User: The target is a bacterial protein containing a uroporphyrinogen decarboxylase domain. The site is a mostly helical surface with adjoining loops, and the binder is a nanobody.

Target sequence: MAGDVYRPSGFWCPFFHYVADFFGMENYFVKMYTHPEVVHAVTRHVVDFHLEANRRFFAAAGDEIDAYFFGNDFGTQRGLLISREMMAEFIFPYFRQLTALAHESGYHVILHSCGSIYDVIPDLIDMGVDALHPLQARAANMEAERLAADFGGELAFIGGIDTQDLLVNGKPDDISADVERIKRLLGPRLVVSPSHEAVLPNVSPRNLLAMAQAARR

Starting nanobody: EVQLVESGGGVVQPGGSLRLSCAASGFTFSKRNMSWVRQAPGKGPEWVSYIYHDGDLTRYADSVKGRFTISRDNSKNTLYLQMNSLRPEDTALYYCAKPTYRDELGEYDLSSQGTLVTVSS

Computed backbone of the complex, before any changes:
């Protein structure tokens, strides 16, 4: 718990979302089949901008930061937004460029991706993701027991505390017990945090305090 | 702790066949994608083939398509490469590897011994 502050930073490149917003999500999916060269051209332009921005930032930041932290939400509560095959063609080639730049600059990579991304965790590891944020505890196949069994030696985790039910409806003792369970399962490669970036307004301050106190122990 | 042990190499004539094996330990094999990489004498490493963790997707270098088949048995933590219609240019030290982001750079961590395949008359 105590020790040096871990300092993630960098310009987020949510290129999946920028490109999806450019086309409209339904049209984006259609264009992947009908005009793949156009999808690649747009994606390349967005990613090239962020590669240059981060290259300049990392050169200036040097050893003042420890990790590149960026986000692309690939999942819903139930699964991936697009197939693994489509991700392999339209996402992964650009994703690798961002992670390679960070690693070449001496940084770890933290990926923010909400939802159930279980089916592509092996690919995320291959592409150089060192830690996942946030673990969405109630998203399909994202329970801590499964992640520990399948990936516990290869990936670090940030999150894991259920913001949709436990933090809203649980008691402080329930929160503390769940934090201890997750710490046992994921070990020193866990940073305890809510499973969503946004803490819902109906989460009691007592429950947030219980989570923070259990994480610090 | 991670160990990859290749076997099955040998000397064969052109047109012959070999099946390479790779025994894996120290990681959850069934949840990692895997590759074969080869290194010919005096040359840099060359990616040969890739297989998805559940076996559902395979990829091959153009130079080996139609002749080589990658497969895996997750119950035995073993990766395979069936090599048919072998040619002298397939002569190389063959390694299995976990894919990394450096693969696009041609940079491979080939810390295992590999298994030597020699194709010659």
């Amino acid at each position: 718990m105590a020790g040096d502050v871990y300092r993630p930073s960098g310009f987020w490149c949510p290129f999946f979302h920028y490109v999806a917003d450019f086309f409209g999500m339904e049209n984006y999916f259609v264009k992947m089949y009908t005009h793949p060269e156009v999808v690649h051209a747009v994606t390349r332009h967005v990613v090239d901008f962020h590669l240059e921005a981060n290259r300049r930032f990392f050169a200036a930041a040097g050893d003042e930061i420890d990790a590149y932290f960026f986000g692309n939400d690939f999942g819903t509560q139930r699964g991936l937004l697009i197939s693994r095959e489509m991700m392999a063609e339209f996402i992964f080639p650009y994703f690798r460029q961002l992670t390679a730049l960070a690693h070449e600059s001496g940084y770890h990579v933290i990926l923010h991706s909400c939802g159930s991304i279980y089916d592509v965790i092996p690919d995320l590891i291959d592409m150089g993701v060192d830690a996942l944020h946030p673990l969405q505890a109630r998203a399909a196949n994202m329970e801590a027991e499964r992640l520990a069994a399948d990936f516990g030696g290869e990936l670090a985790f940030i999150g894991g505390i259920d913001t949709q039910d436990l933090l809203v409806n649980g008691k402080p003792d329930d929160i503390s017990a769940d934090v201890e369970r997750i710490k046992r399962l994921l070990g020193p490669r866990l940073v305890v945090s809510p499973s969503h970036e946004a803490v819902l307004p109906n989460v009691s301050p007592r429950n947030l305090l219980a989570m923070a106190q259990a994480a610090r122990r | 702790e991670v160990q990859l042990v290749e076997s099955g190499g040998g000397v064969v004539q052109p047109g012959g066949s070999l099946r390479l094996s790779c025994a894996a330990s120290g990681f959850t094999f069934s949840k990692r994608n895997m590759s074969w990489v080869r290194q010919a004498p005096g040359k840099g490493p060359e990616w040969v083939s890739y297989i998805y963790h559940d076996g559902d997707l395979t990829r091959y270098a153009d130079s080996v398509k139609g002749r080589f088949t990658i497969s895996r048995d997750n119950s035995k933590n073993t990766l395979y490469l069936q090599m048919n219609s072998l040619r002298p240019e397939d002569t190389a030290l063959y390694y299995c590897a976990k894919p990394t982001y450096r693969d696009e750079l041609g940079e491979y961590d080939l810390s295992s011994q590999g298994t030597l395949v020699t194709v010659s008359s």

How should I read the results?

Expert: Every complex here is a computed model, and every outcome is a prediction drawn from those models, not a measurement. Each step is compared with the parent sequence, the best design so far. Mutations are always in the binder, and numbering runs sequentially along each chain, without an antibody scheme.

User: What happens with leucine in place of both Asn33 and Tyr52, and aspartate in place of Tyr101?

Expert: Asn33 hydrogen-bonds to target Asp123 and Asp126, and Tyr52 rests against target Arg84. Tyr101 covers target Ala100, His103 and Met127, and its backbone bonds to that of Asp126. Predicted affinity is far lower, and no reliable pose emerges. Lost hydrogen bonds and aromatic packing could both contribute.

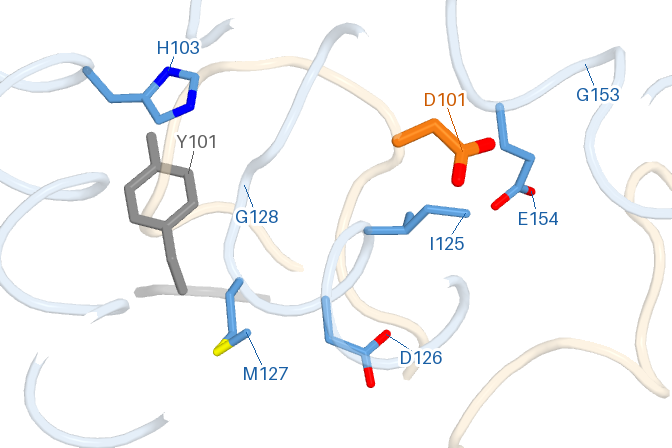
Aspartate in place of Tyr101, overlaid on the parent pose, with the old side chain gray, the new one orange and target residues, including His103, Asp126 and Met127, blue. Dashes in these pictures mark polar contacts in a single prediction; the description keeps to bonds found in a majority of the models.

User: And glycine in place of Thr100, tryptophan in place of Glu104 and arginine in place of Glu107?

Expert: Thr100 grazes target Asp126, binder Glu104 lies against target Arg96, and Glu107 has no stable partner. The variant underperforms badly in silico. It cannot be placed with confidence, so the cause stays unclear.

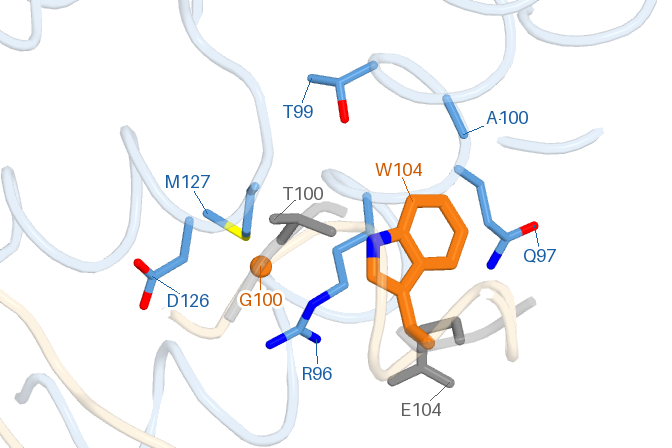
Tryptophan in place of Glu104 and glycine in place of Thr100, overlaid on the parent pose near target Arg96, Gln97 and Asp126.

User: What about proline in place of Thr28, glycine in place of Thr100 and isoleucine in place of Leu105?

Expert: All three only skim the target: Thr28 at Ala149 and Asp150, Thr100 at Asp126, and Leu105 at Glu104. The step is predicted to be neutral and is not kept. Pro28 settles against Asp150, Gly100 still grazes Asp126, and Ile105 loses contact, suggesting some tolerance at these positions.

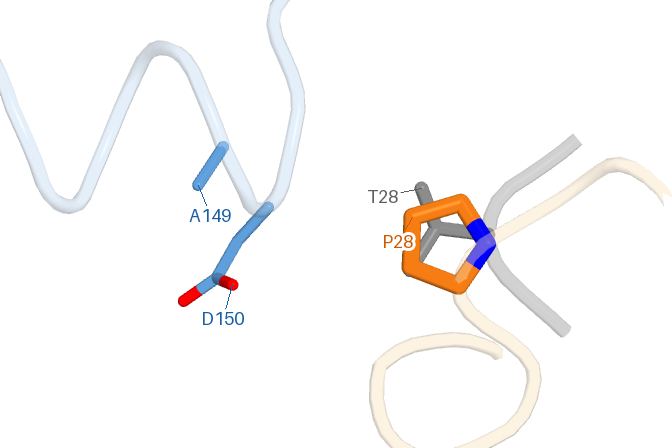
Proline in place of Thr28, beside target Ala149 and Asp150.

User: How do asparagine in place of Thr28, tyrosine in place of Asp56 and tryptophan in place of Tyr101 fare?

Expert: Thr28 skims target Ala149 and Asp150, Asp56 has no lasting contact, and Tyr101 covers target Ala100, His103 and Met127. This combination comes out ahead in the prediction and becomes the parent sequence. Asn28 hydrogen-bonds to the Asp150 backbone, and Tyr56 brushes target Arg84 and Glu85. Trp101 keeps Ala100, His103 and the backbone bond, trading Met127 for target Glu104 and Gly128. The broader ring and added hydrogen bond may both help, though neither is isolated.

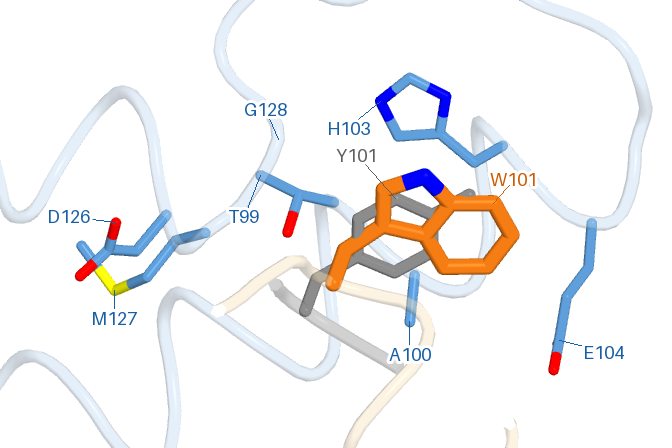
Tryptophan in place of Tyr101, among target Ala100, His103, Glu104 and Gly128.

User: What of leucine in place of Lys31 and alanine in place of Lys98?

Expert: Lys31 hydrogen-bonds to target Tyr118 and lies along Asp150 and Phe151, while Lys98 forms a salt bridge with target Glu154. The pair is predicted to be strongly deleterious, leaving no dependable pose. This acidic patch probably favors the positive charges.

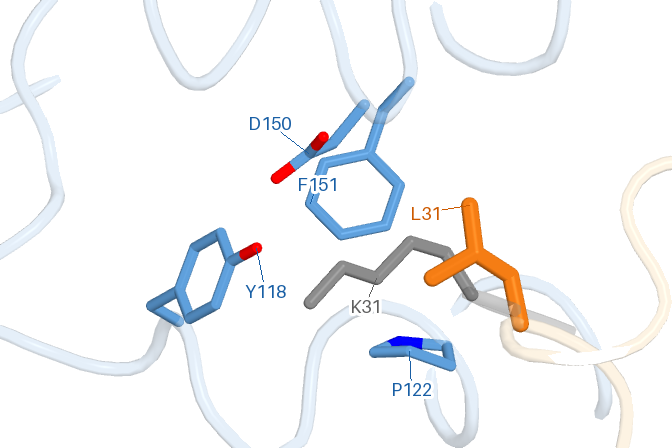
Leucine in place of Lys31, near target Tyr118, Asp150 and Phe151.

User: And tyrosine in place of both Glu104 and Leu105?

Expert: Binder Glu104 leans on target Arg96, and Leu105 just reaches the target's own Glu104. Predicted affinity is higher, so both mutations carry forward. Tyr104 spreads across target Arg96, Gln97 and Ala100. Tyr105 meets target Ala100 and Glu104, hydrogen-bonding to the latter. Together the rings seem to cover this helix more fully, with hydroxyls suited to its polar surface.

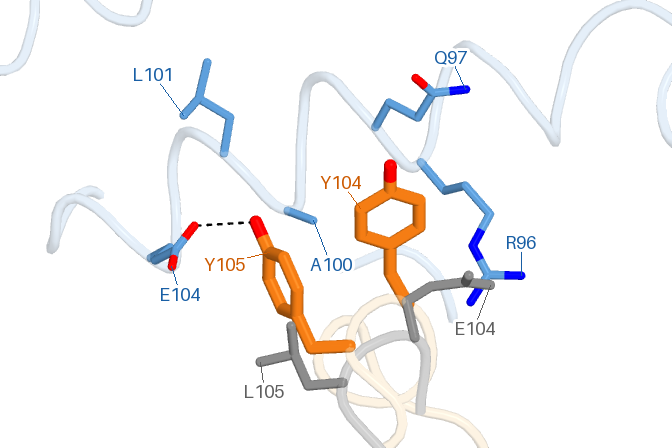
Tyrosine in place of binder Glu104 and Leu105, beside target Arg96, Gln97, Ala100 and Glu104.

User: What follows from valine in place of Asn28, leucine in place of Arg32 and arginine in place of Pro99?

Expert: Asn28 bonds to the backbone of target Asp150. Arg32 touches target Ile125 and forms salt bridges with Asp126 and Glu154, and Pro99 sits against that same aspartate. The variant falls far behind in the prediction, with no settled pose. Losing the salt bridges is a plausible cause, and an arginine elsewhere apparently cannot compensate.

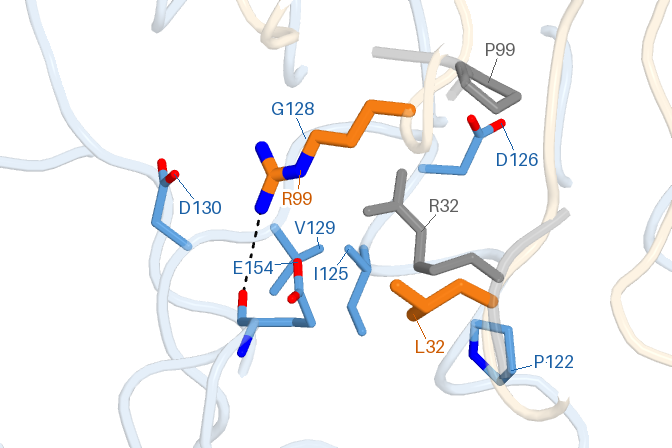
Leucine in place of Arg32 and arginine in place of Pro99, near target Ile125, Asp126 and Glu154.

User: How about tyrosine in place of Asp54, arginine in place of Tyr56 and asparagine in place of Asp103?

Expert: Asp54 has a salt bridge with target Arg84, while Tyr56 and Asp103 brush target Glu85 and Arg96, respectively. This step underperforms in silico. None of the replacements holds a contact. Removing an acid and adding a base near Arg84 likely worsens the charge match.

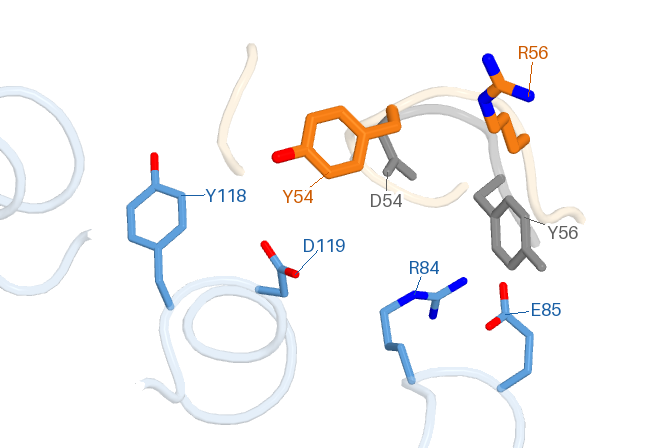
Tyrosine in place of Asp54 and arginine in place of Tyr56, near target Arg84 and Glu85.

User: And asparagine in place of Tyr52, glutamate in place of Tyr56 and tryptophan in place of Asp103?

Expert: Tyr52 rests on target Arg84, and the other two lightly touch target Glu85 and Arg96. Predicted affinity is about unchanged, and the parent sequence stays. Asn52 hardly reaches Arg84, Glu56 gains a salt bridge to it, and Trp103 finds no partner. The bridge may offset the lost packing.

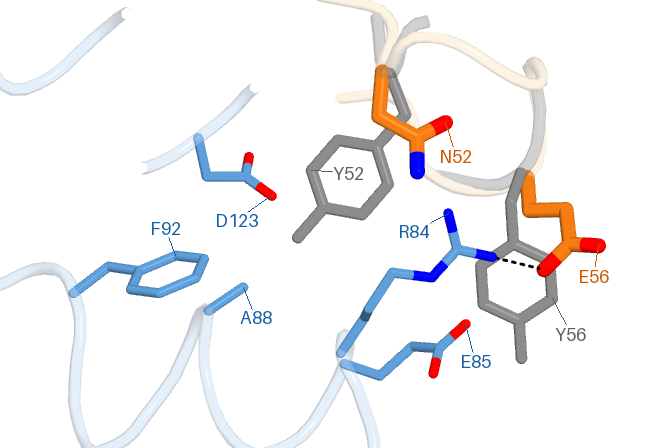
Asparagine in place of Tyr52 and glutamate in place of Tyr56, around target Arg84 and Glu85.

User: What do serine in place of Asn33 and phenylalanine in place of Tyr50 do?

Expert: Asn33 hydrogen-bonds to target Asp123 and Asp126, both of which Tyr50 grazes. The step is predicted to be highly deleterious. Ser33 bonds only to Asp126, and Phe50 loses contact. Serine may be too short to span both acids, though the missing tyrosine hydroxyl could also matter.

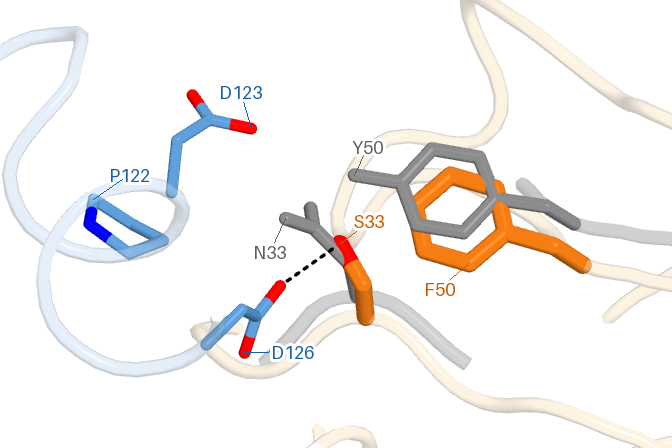
Serine in place of Asn33 and phenylalanine in place of Tyr50, by target Asp123 and Asp126.

User: What about phenylalanine in place of Arg32, with histidine in place of both Thr100 and Trp101?

Expert: Arg32 bridges target Asp126 and Glu154, Thr100 skims Asp126, and Trp101 covers the target around Ala100 and His103. Predicted affinity drops sharply, and the pose is uncertain. Losing both the charge and the large ring may explain it.

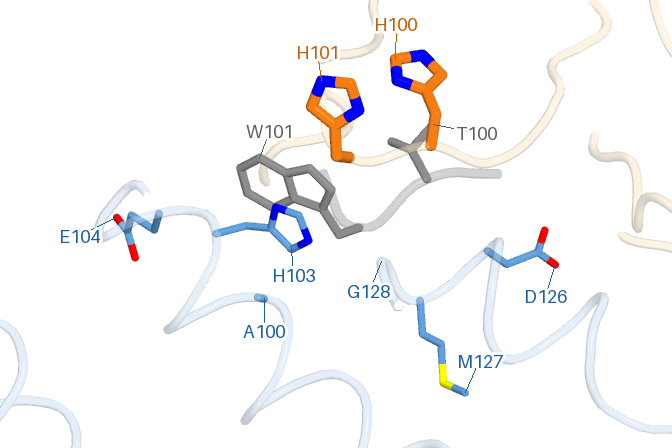
Histidine in place of Thr100 and Trp101, overlaid on the parent pose near target Ala100, His103 and Asp126.

User: And leucine in place of Lys31 with histidine in place of Pro99?

Expert: Lys31 engages target Tyr118, Asp150 and Phe151, and Pro99 abuts target Asp126. The pair comes out far behind in the prediction, without a convincing pose. Both steps containing Leu31 fare poorly, which suggests the lysine matters, but neither changes it alone.

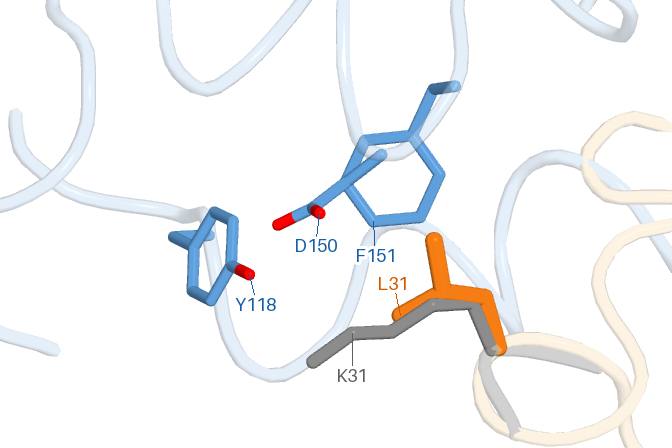
Leucine in place of Lys31, overlaid on the parent pose by target Tyr118, Asp150 and Phe151.

User: How do aspartate in place of Asn28 and isoleucine in place of Tyr56 compare?

Expert: Asn28 bonds to the backbone of target Asp150, and Tyr56 brushes target Glu85. In silico, the variant underperforms by a wide margin. Asp28 loses contact, and Ile56 only grazes target Arg84. Elsewhere, binder Lys31, Arg32 and Lys98 let go of target Phe151, Ile125 and Glu154, respectively, although Lys31 gains a salt bridge to Asp150 and Tyr52 a hydrogen bond to target Asp123. Aspartate lacks asparagine's side-chain donor and may be repelled by Asp150, shifting the interface.

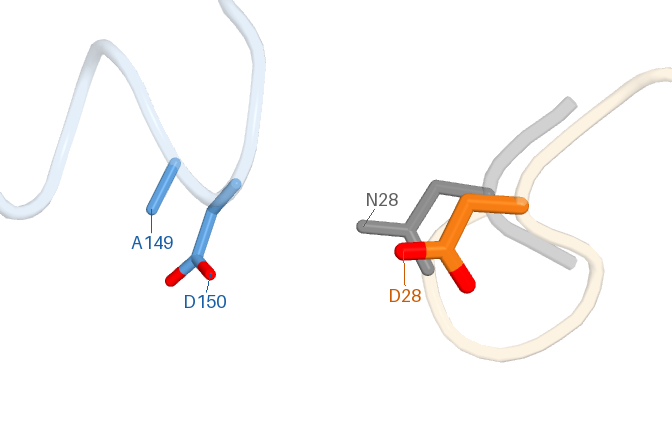
Aspartate in place of Asn28, beside target Ala149 and Asp150.

User: What happens with arginine in place of Tyr52 and alanine in place of Pro99?

Expert: Tyr52 lies against target Arg84, and Pro99 against target Asp126. Predicted affinity is much lower, with no clear placement. Arg52 might repel Arg84, and alanine might loosen a loop that proline stiffens.

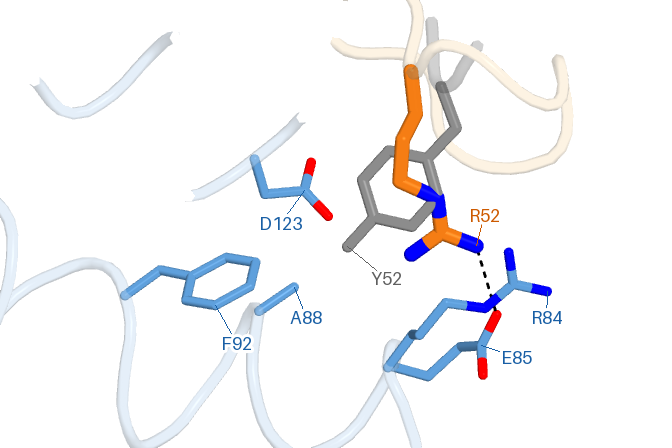
Arginine in place of Tyr52, near target Arg84 and Asp123.

User: And tyrosine in place of His53 with glycine in place of Thr100?

Expert: His53 hydrogen-bonds to target Arg84 and rests on Pro122, while Thr100 skims target Asp126. The pair is predicted to be beneficial and joins the parent sequence. Tyr53 retains both contacts and adds a hydrogen bond to the backbone of target Asp119. Gly100 still skims Asp126, and binder Trp101 loses target Gly128. Tyrosine's longer reach is a plausible reason, but glycine may contribute.

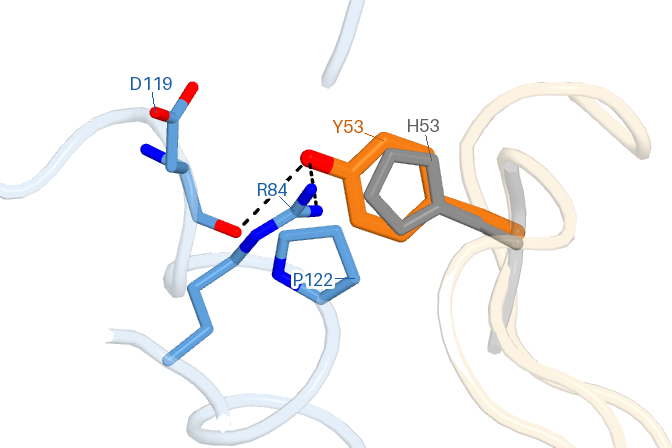
Tyrosine in place of His53, with target Arg84, Asp119 and Pro122.

User: What of lysine in place of both Asn33 and Tyr52?

Expert: Asn33 bonds to target Asp123 and Asp126. Tyr52 now lies against target Arg84 and Asp123, hydrogen-bonding to the latter. The variant underperforms severely in silico and has no trustworthy pose. Despite the nearby acids, long, flexible lysines may not reproduce the original hydrogen-bond geometry.

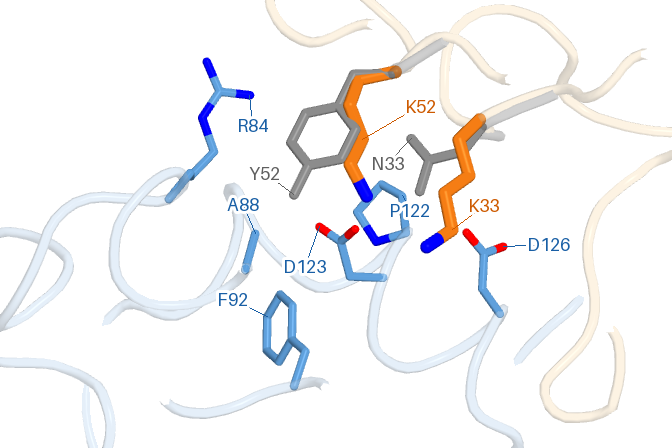
Lysine in place of Asn33 and Tyr52, overlaid on the parent pose near target Arg84, Asp123 and Asp126.

User: How about proline in place of Arg32 and threonine in place of Asp103?

Expert: Arg32 engages target Ile125, Asp126 and Glu154, whereas Asp103 only brushes target Arg96. This step lands far behind in the prediction, its pose unresolved. Proline removes the charge behind the salt bridges and may distort the loop, making it the likelier cause.

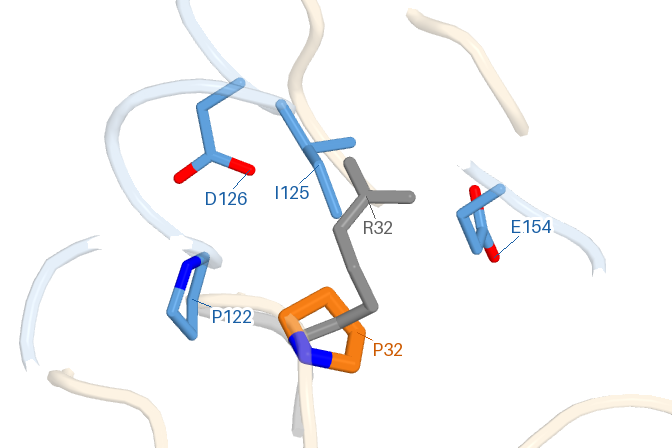
Proline in place of Arg32, overlaid on the parent pose near target Ile125, Asp126 and Glu154.

User: Which design is best overall?

Expert: It carries Asn28, Tyr53, Tyr56, Gly100, Trp101, Tyr104 and Tyr105. Its predicted affinity is far higher than the starting nanobody's, and its interface is modeled with confidence.

Final sequence: EVQLVESGGGVVQPGGSLRLSCAASGFNFSKRNMSWVRQAPGKGPEWVSYIYYDGYLTRYADSVKGRFTISRDNSKNTLYLQMNSLRPEDTALYYCAKPGWRDYYGEYDLSSQGTLVTVSS

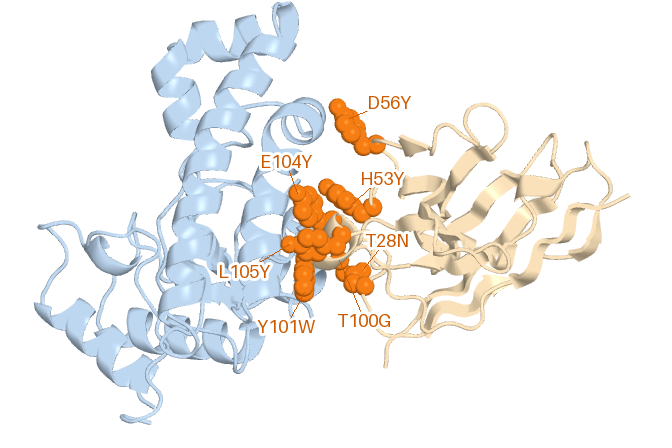
The whole final complex, with the target pale blue, the binder pale orange and side chains that differ from the start as orange spheres.

User: What does this target want from a binder?

Expert: Since the mutations come in groups, individual roles are inferred. The predictions favor a basic and polar core on the binder: Arg32 and Lys98 for the target's Asp126 and Glu154 patch, Lys31 for Tyr118 and Asp150, and the amides of Asn33 and Asn28 for the Asp123 and Asp126 pair and the Asp150 backbone, respectively. Binder Pro99 fits against Asp126.

Around that core, they favor aromatics. Binder Trp101, Tyr104 and Tyr105 cover the target helix from Arg96 to Glu104. Binder Tyr52 and Tyr53 combine packing with hydrogen bonds around target Arg84, Asp119, Pro122 and Asp123, while binder Asp54 supplies an acid for Arg84. Binder positions 56, 100 and 103 appear less demanding.

The predictions argue against stripping the core's positive charges, replacing Asn33 or Pro99, putting an acid at position 28, shrinking the ring at 101, or adding positive charge near target Arg84.